# A nanobody interface on a CdiI C-terminal domain-containing protein

A phenylalanine, set on a strand between an isoleucine and a short acidic helical stretch, was the most distinctive residue of the site studied here. The target was a CdiI C-terminal domain-containing protein from Gammaproteobacteria, possibly a single domain of it, and the binder was a nanobody. All structures and outcomes were computed predictions, not laboratory measurements.

Target sequence: MYKFNLTENGMGSIQIDDFKEFFESDLSYWSKEMYEAHWLKASEEVEAGNSVSFITSITEPDSSNFIRSWSCYSINGELIFQERILFLDDLESSFNLKEPHKNIESYESVSEDGDKISEWLTRA

Starting nanobody: EVQLVESGGGQVETGGSLRLSCQASGSLDNYKRFAWFRQRPGKEREFVATIRIVDNAITYGSSVKGRFTISRDNAKSTVYLQMNSLKPEDTAVYYCYAKLRTRESWGQGTQVTVSS

Predicted structure:
């Protein structure tokens, strides 16, 4: 089980089973309602078996180089969450504003130097 | 284990210059990206500059473009931020950031104070 929450002043949280983490959402570009609509759509895609990015902070993409997100990978009946700063020039294509949940990097559990990447699991 | 150690902060007058250093563990070629962020008291962390290691692609935040220069020295495993034409609004704690593939690491921060 996982859940995202956001207050009117931009203080947010993610809960994954017993794990809880806080974040700050920039409200200068997306409103609270836009974050919540995005999270709802992304959750629908997770239920359909797709891996998604849950964007937690975004500013105007044409003037910004990065976003903050929790990537959620749907693999073998499990959901694997990894917190990311996503630099927009690391994407293979332009930032997808119409389907923001699709702005996701490939899943990796171990970095190139062999260190484990922090992740949190729950059942799909 | 990634270790990032910033240095070079301090106090300087408006119009002055400082050079920040971020020494990283291991060869810089093992990293995907380095970046500098800064944080004023009570404010969110703000993007300053980034360098992608594979091709040296560099991007600057709009408030520092033309005044700040990010660079690297592979032999010293160090990334630099040269800060010129400093303004009081550049006063902040500056953080080095590194990304290997998806793993992120932050330095402890170094204070830069620009007096009027």

Residues were numbered sequentially along each chain, without an antibody scheme. In the starting model, the nanobody's Arg33, Phe37, Thr50 and Tyr97 surrounded target Phe87, while basic residues in CDR3 reached the target's acidic loops. Each step introduced mutations into the running best, initially the starting design, and was judged against it.

## CDR2 and the surroundings of target Phe87

Applied to the running best in step 1, V54I was predicted to be binding-neutral. Neither valine nor the slightly larger isoleucine kept a steady contact with the target from this CDR2 position, which probably explained the indifference. The mutation was not retained.

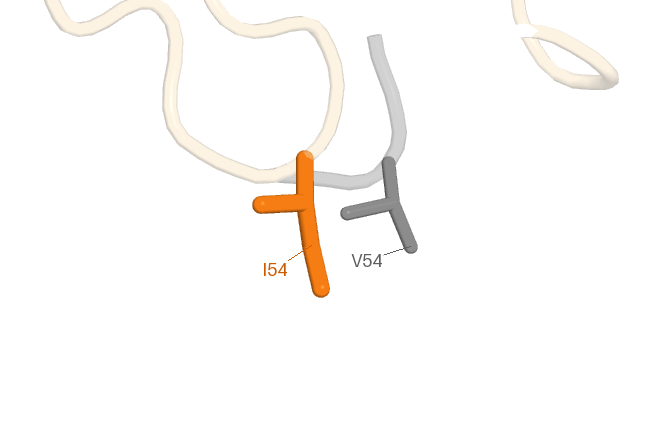
V54I, with the old side chain in gray and the new in orange; target residues, blue in other close-ups, were too distant to be drawn. Throughout, dashed lines are the polar contacts of just the one model drawn; the text goes by what most predictions agree on, which may be fewer bonds.

Step 2, R33V in CDR1, was modelled as a probable impairment. Arg33 had rested against target Phe87 while forming salt bridges with Asp89 and Asp90, a role suited to its long stem and positive tip. Valine offered neither that reach nor the charge, and the variant could not be placed reliably on the target.

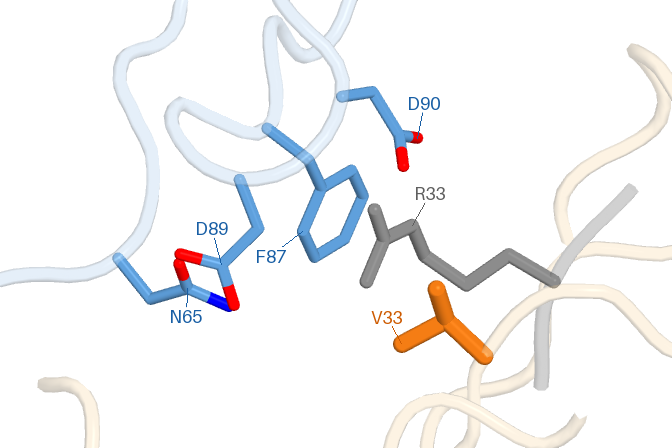
R33V beside target Asn65, Phe87, Asp89 and Asp90.

The Y97R variant of step 3 was predicted to bind the target worse. Tyr97, at the start of CDR3, had packed against target Ile85 and Phe87, whereas the variant had no dependable pose. A flexible, charged side chain was presumably a poor substitute for a ring on this nonpolar patch.

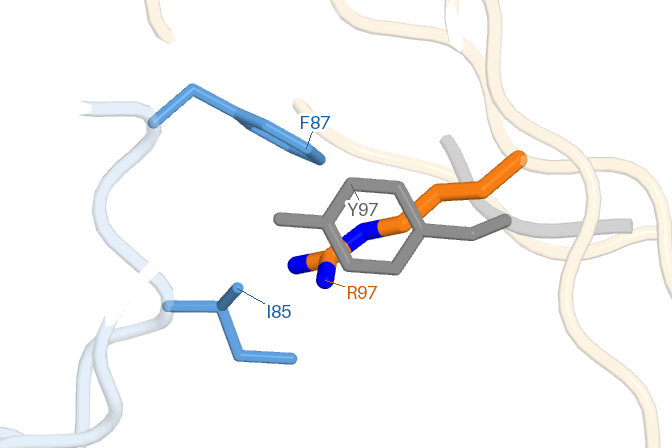
Y97R beside target Ile85 and Phe87.

Applied together in step 4, R33W and L100Y disfavored predicted binding. Tryptophan could not reproduce the salt bridges of Arg33, while Leu100 in CDR3 had only grazed target Asp113. The lost charge was a plausible cause, but the variant's placement was uncertain and the two effects could not be separated.

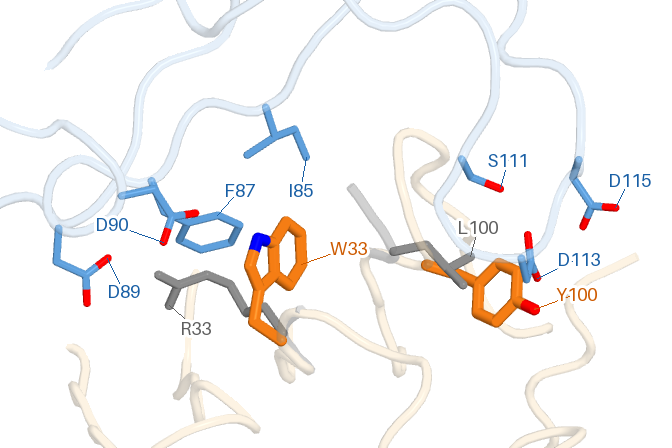
R33W and L100Y laid onto the earlier design's pose, with target residues including Phe87, Asp89, Asp90 and Asp113.

## The binding loops and the acidic rim

Step 5, R52K with R101N, was computed to make little difference. Arg52 in CDR2 had hydrogen-bonded to the backbone of target Asp89, and Arg101 in CDR3 had formed salt bridges with target Glu108 and Glu112. Lysine preserved a positive charge and asparagine removed one, but without a trustworthy pose the contacts could not explain the tolerance. The starting design stayed in place.

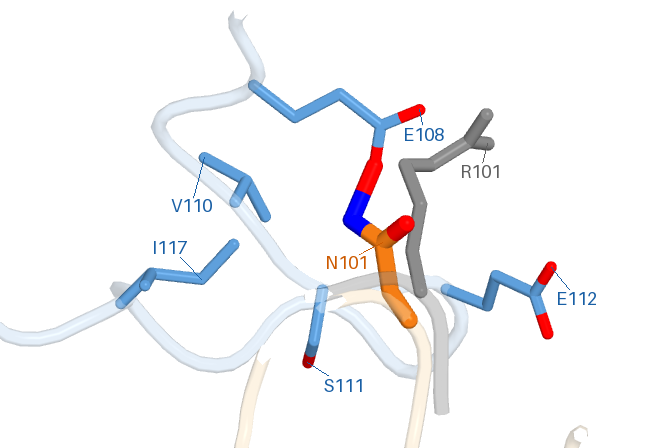
R101N near target Glu108, Val110, Ser111, Glu112 and Ile117.

The T102G variant of step 6 was expected to bind about as well as the running best. Thr102 in CDR3 had merely brushed target Arg84, Ser106, Glu108 and Ile117, and glycine remained marginally in touch with all but Ser106. Threonine apparently contributed little, and the mutation was not kept.

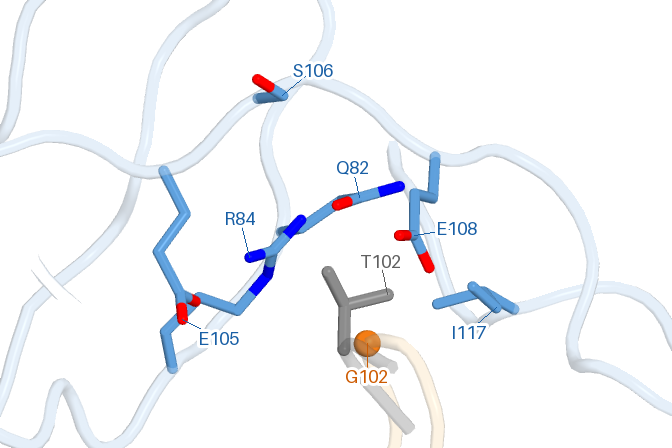
T102G among target residues including Arg84, Ser106, Glu108 and Ile117.

Introduced in step 7, R33H and R101H were predicted to disfavor binding. Both arginines had paired with target carboxylates, and histidine, shorter and mostly uncharged at neutral pH, was unlikely to do the same. No reliable pose emerged to apportion the loss.

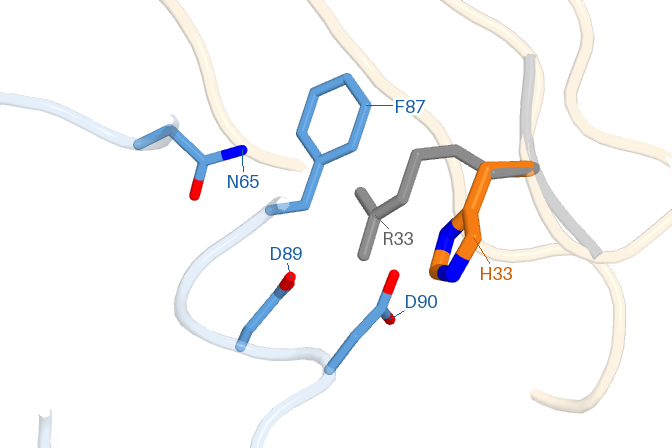
R33H laid onto the earlier design's pose, beside target Asn65, Phe87, Asp89 and Asp90.

Step 8, T50Q with R52W, was a probable impairment in the model. In CDR2, Thr50 had lain against target Phe87 and Arg52 had bonded to the backbone of target Asp89. The bulkier replacements may have crowded this region, although the variant's orientation was unresolved and neither mutation was tried alone.

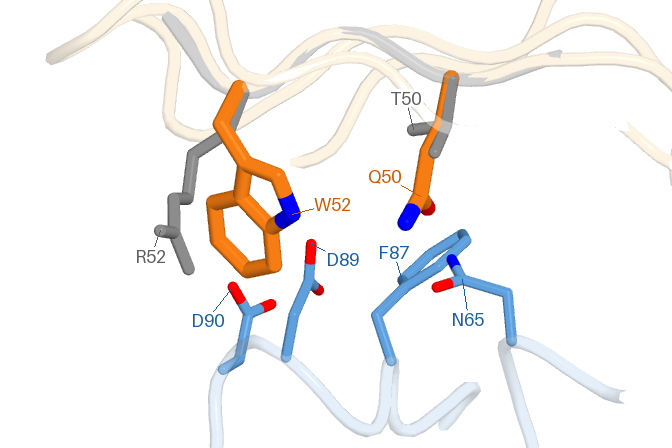
T50Q and R52W laid onto the earlier design's pose, near target Asn65, Phe87, Asp89 and Asp90.

For the R33S variant of step 9, the prediction was weaker binding. Serine was probably too short to cover target Phe87, had no charge for Asp89 and Asp90, and gave no convincing pose. Polarity alone thus seemed no substitute for arginine, and the starting design remained the running best.

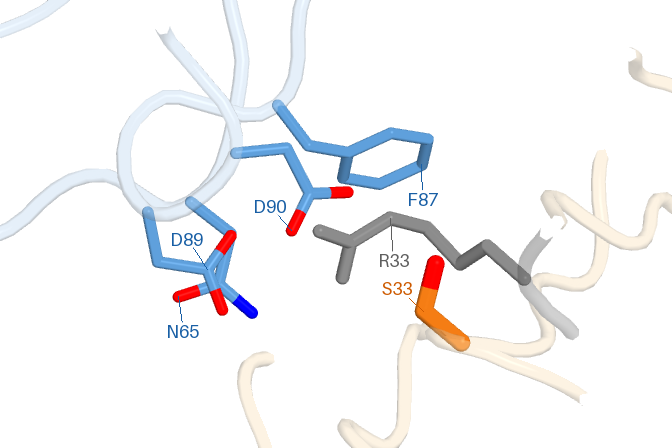
R33S beside target Asn65, Phe87, Asp89 and Asp90.

## CDR3 and the target's strand

Applied to the running best in step 10, T102V and E104Q favored predicted binding. Where threonine had made only glancing contact, Val102 packed against target Glu108 and Ile117 and formed a backbone hydrogen bond with Glu112. Gln104 kept its predecessor's hydrogen bond to the backbone of target Ile85 while shedding a negative charge near an acidic surface. Elsewhere, nanobody Glu44 gained a backbone hydrogen bond with target Glu24, and nanobody Arg103 a hydrogen bond with target Ser111. Closer packing, reduced repulsion or both could have been responsible, and the pair was carried forward.

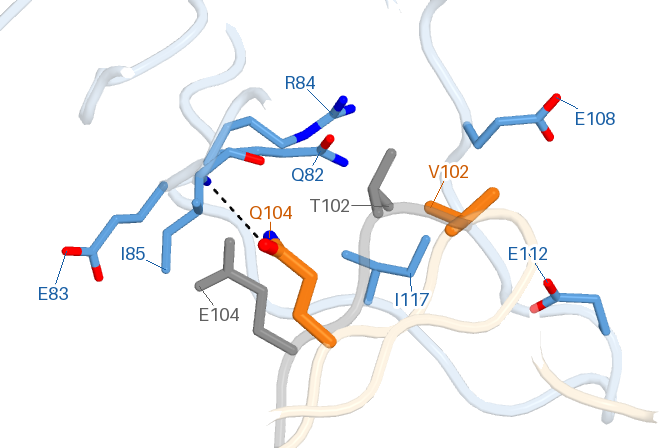
T102V and E104Q with target residues including Arg84, Ile85, Glu108, Glu112 and Ile117.

Step 11, Y97E, was modelled as a severe impairment. The ring that had covered target Ile85 and Phe87 gave way to a carboxylate, and the nanobody could no longer be positioned with confidence. Together with Y97R, this suggested that the patch accommodated neither sign of charge.

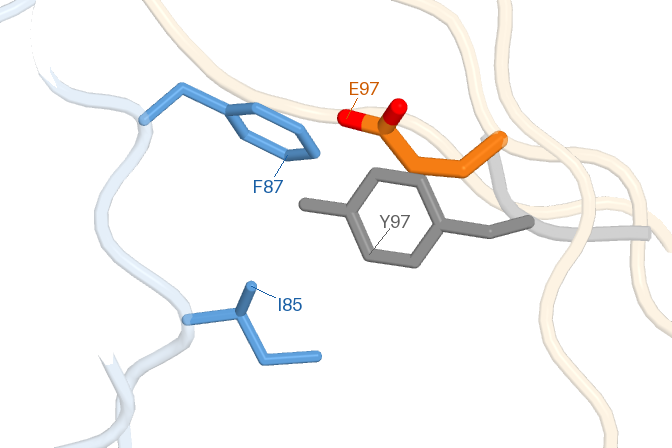
Y97E beside target Ile85 and Phe87.

The L100I variant of step 12 was predicted to bind the target far better. Leu100 had packed against target Glu112, yet Ile100 made no persistent contact, so its own interactions did not explain the gain. Around the target's helical stretch, nanobody Lys32 gained a hydrogen bond to the Asp90 backbone, Lys99 a salt bridge with Asp90, and Arg52 packing against Asp89. Meanwhile, nanobody Arg101 lost its packing and backbone hydrogen bond with target Glu112, and Glu44 its bond with target Glu24. The β-branched isoleucine may have reshaped CDR3 and so redistributed the contacts. This variant became the running best.

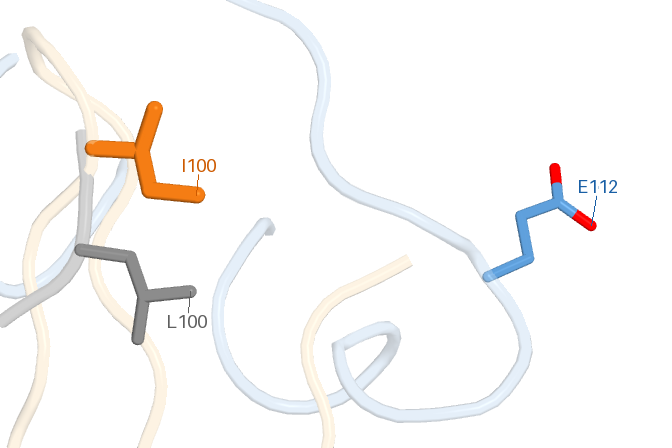
L100I near target Glu112.

Applied to that design in step 13, Y97S strongly disfavored predicted binding. Serine lost the packing against target Ile85 and Phe87, and the nanobody shifted. Its Ala35 now met Phe87, among other new contacts, but its Arg45 lost a backbone hydrogen bond with target Arg68 and its Arg52 no longer packed against Asp89. The rearrangement apparently could not compensate for the missing ring.

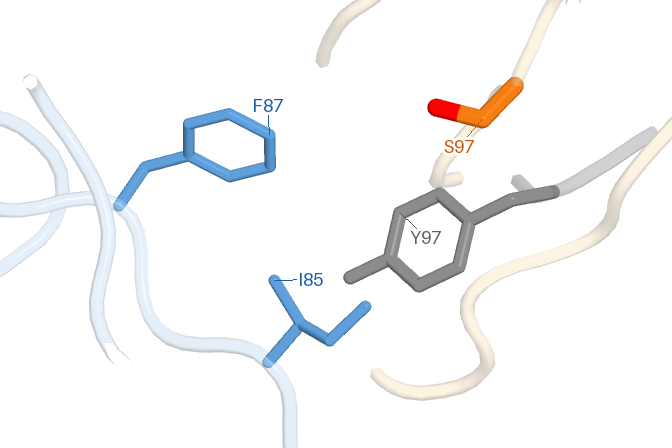
Y97S beside target Ile85 and Phe87.

## The central patch and its neighboring loop

Step 14, R33Y, was computed to be a large impairment. Tyrosine might in principle have stacked on target Phe87, but it could not replace the salt bridges to Asp89 and Asp90, and no credible pose was obtained. Every replacement tried at position 33 had lacked arginine's combination of length and stable positive charge.

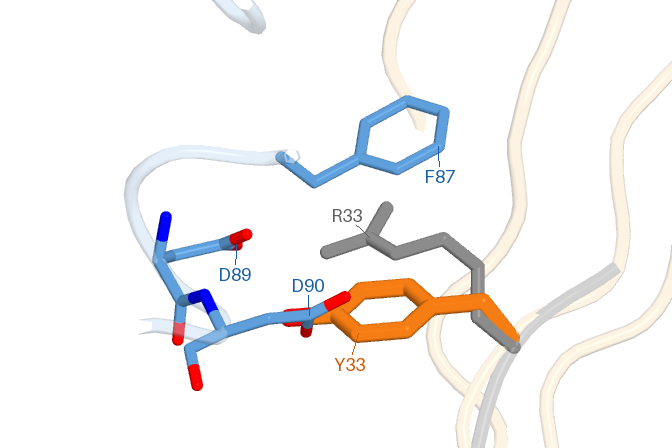
R33Y laid onto the earlier design's pose, beside target Phe87, Asp89 and Asp90.

The variant of step 15, carrying Y97F and V102G, was predicted to bind far worse. Phe97 still packed against target Ile85 and Phe87. In the running best, Val102 had formed a backbone hydrogen bond with target Arg84 and rested on Glu105 and Glu108, whereas glycine only skimmed the surface. The pose moved, and nanobody Glu44 lost a salt bridge with target Arg68. Lost packing and added flexibility at position 102 offered one explanation, but glycine had been tolerated in place of threonine, and a role for the Tyr97 hydroxyl could not be excluded. Neither mutation was kept.

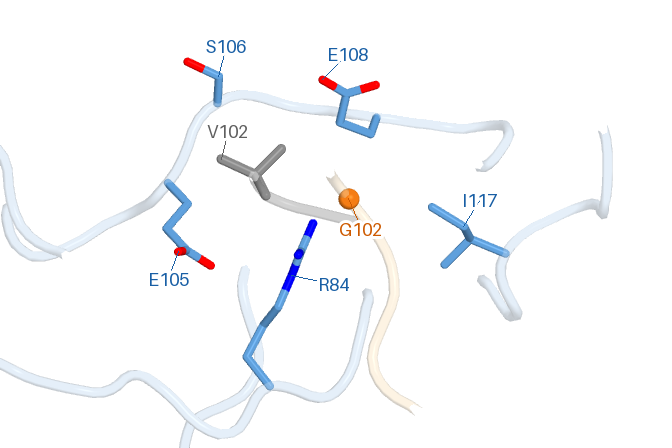
V102G among target Arg84, Glu105, Ser106, Glu108 and Ile117.

Applied to the running best in step 16, V102Y favored predicted binding. Tyr102 preserved valine's contacts with target Arg84, Glu105 and Glu108, and added packing against Ser106 and a backbone hydrogen bond with Glu108. Nanobody Arg103 also gained a backbone hydrogen bond with Glu108, while Gln104 lost one to the backbone of target Glu83. The broad, polar-tipped ring probably covered this hydrophilic loop better than valine, and it was retained.

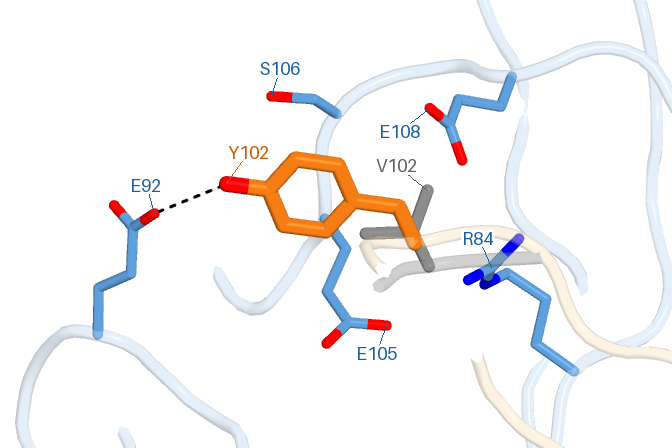
V102Y among target Arg84, Glu92, Glu105, Ser106 and Glu108.

## The interface as a whole

The best design overall carried L100I, T102Y and E104Q relative to the start. It was predicted to bind far better than the starting nanobody, with moderate confidence in the modelled interface.

Final nanobody: EVQLVESGGGQVETGGSLRLSCQASGSLDNYKRFAWFRQRPGKEREFVATIRIVDNAITYGSSVKGRFTISRDNAKSTVYLQMNSLKPEDTAVYYCYAKIRYRQSWGQGTQVTVSS

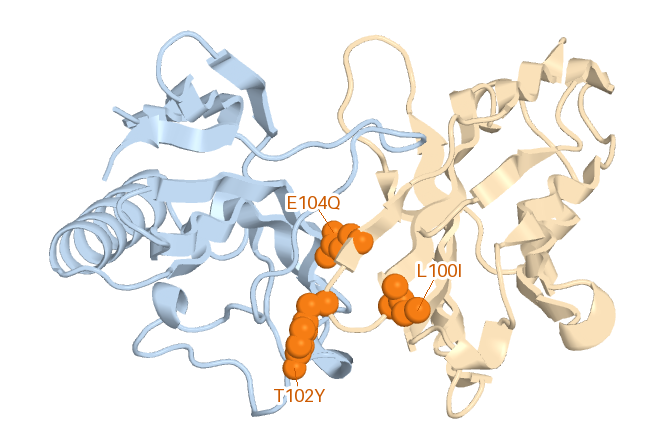
The final complex, with the target in pale blue, the nanobody in pale orange and the side chains differing from the start as orange spheres.

The predictions favored a binder anchored around target Ile85 and Phe87. They preferred arginine at nanobody position 33, spanning Phe87 and the adjacent aspartates, and an aromatic ring at position 97, with tyrosine the best supported. Nanobody Phe37, Thr50 and Trp106 completed this packing, although none was varied alone. In CDR3, they favored isoleucine at 100, probably for loop shape, and tyrosine at 102 against the target's acidic loop, while neutral glutamine at 104 was supported only as part of a pair. They weighed against small or aromatic replacements at 33, charged or small residues at 97, added bulk at 50 and 52 together, and the combination of Phe97 with Gly102.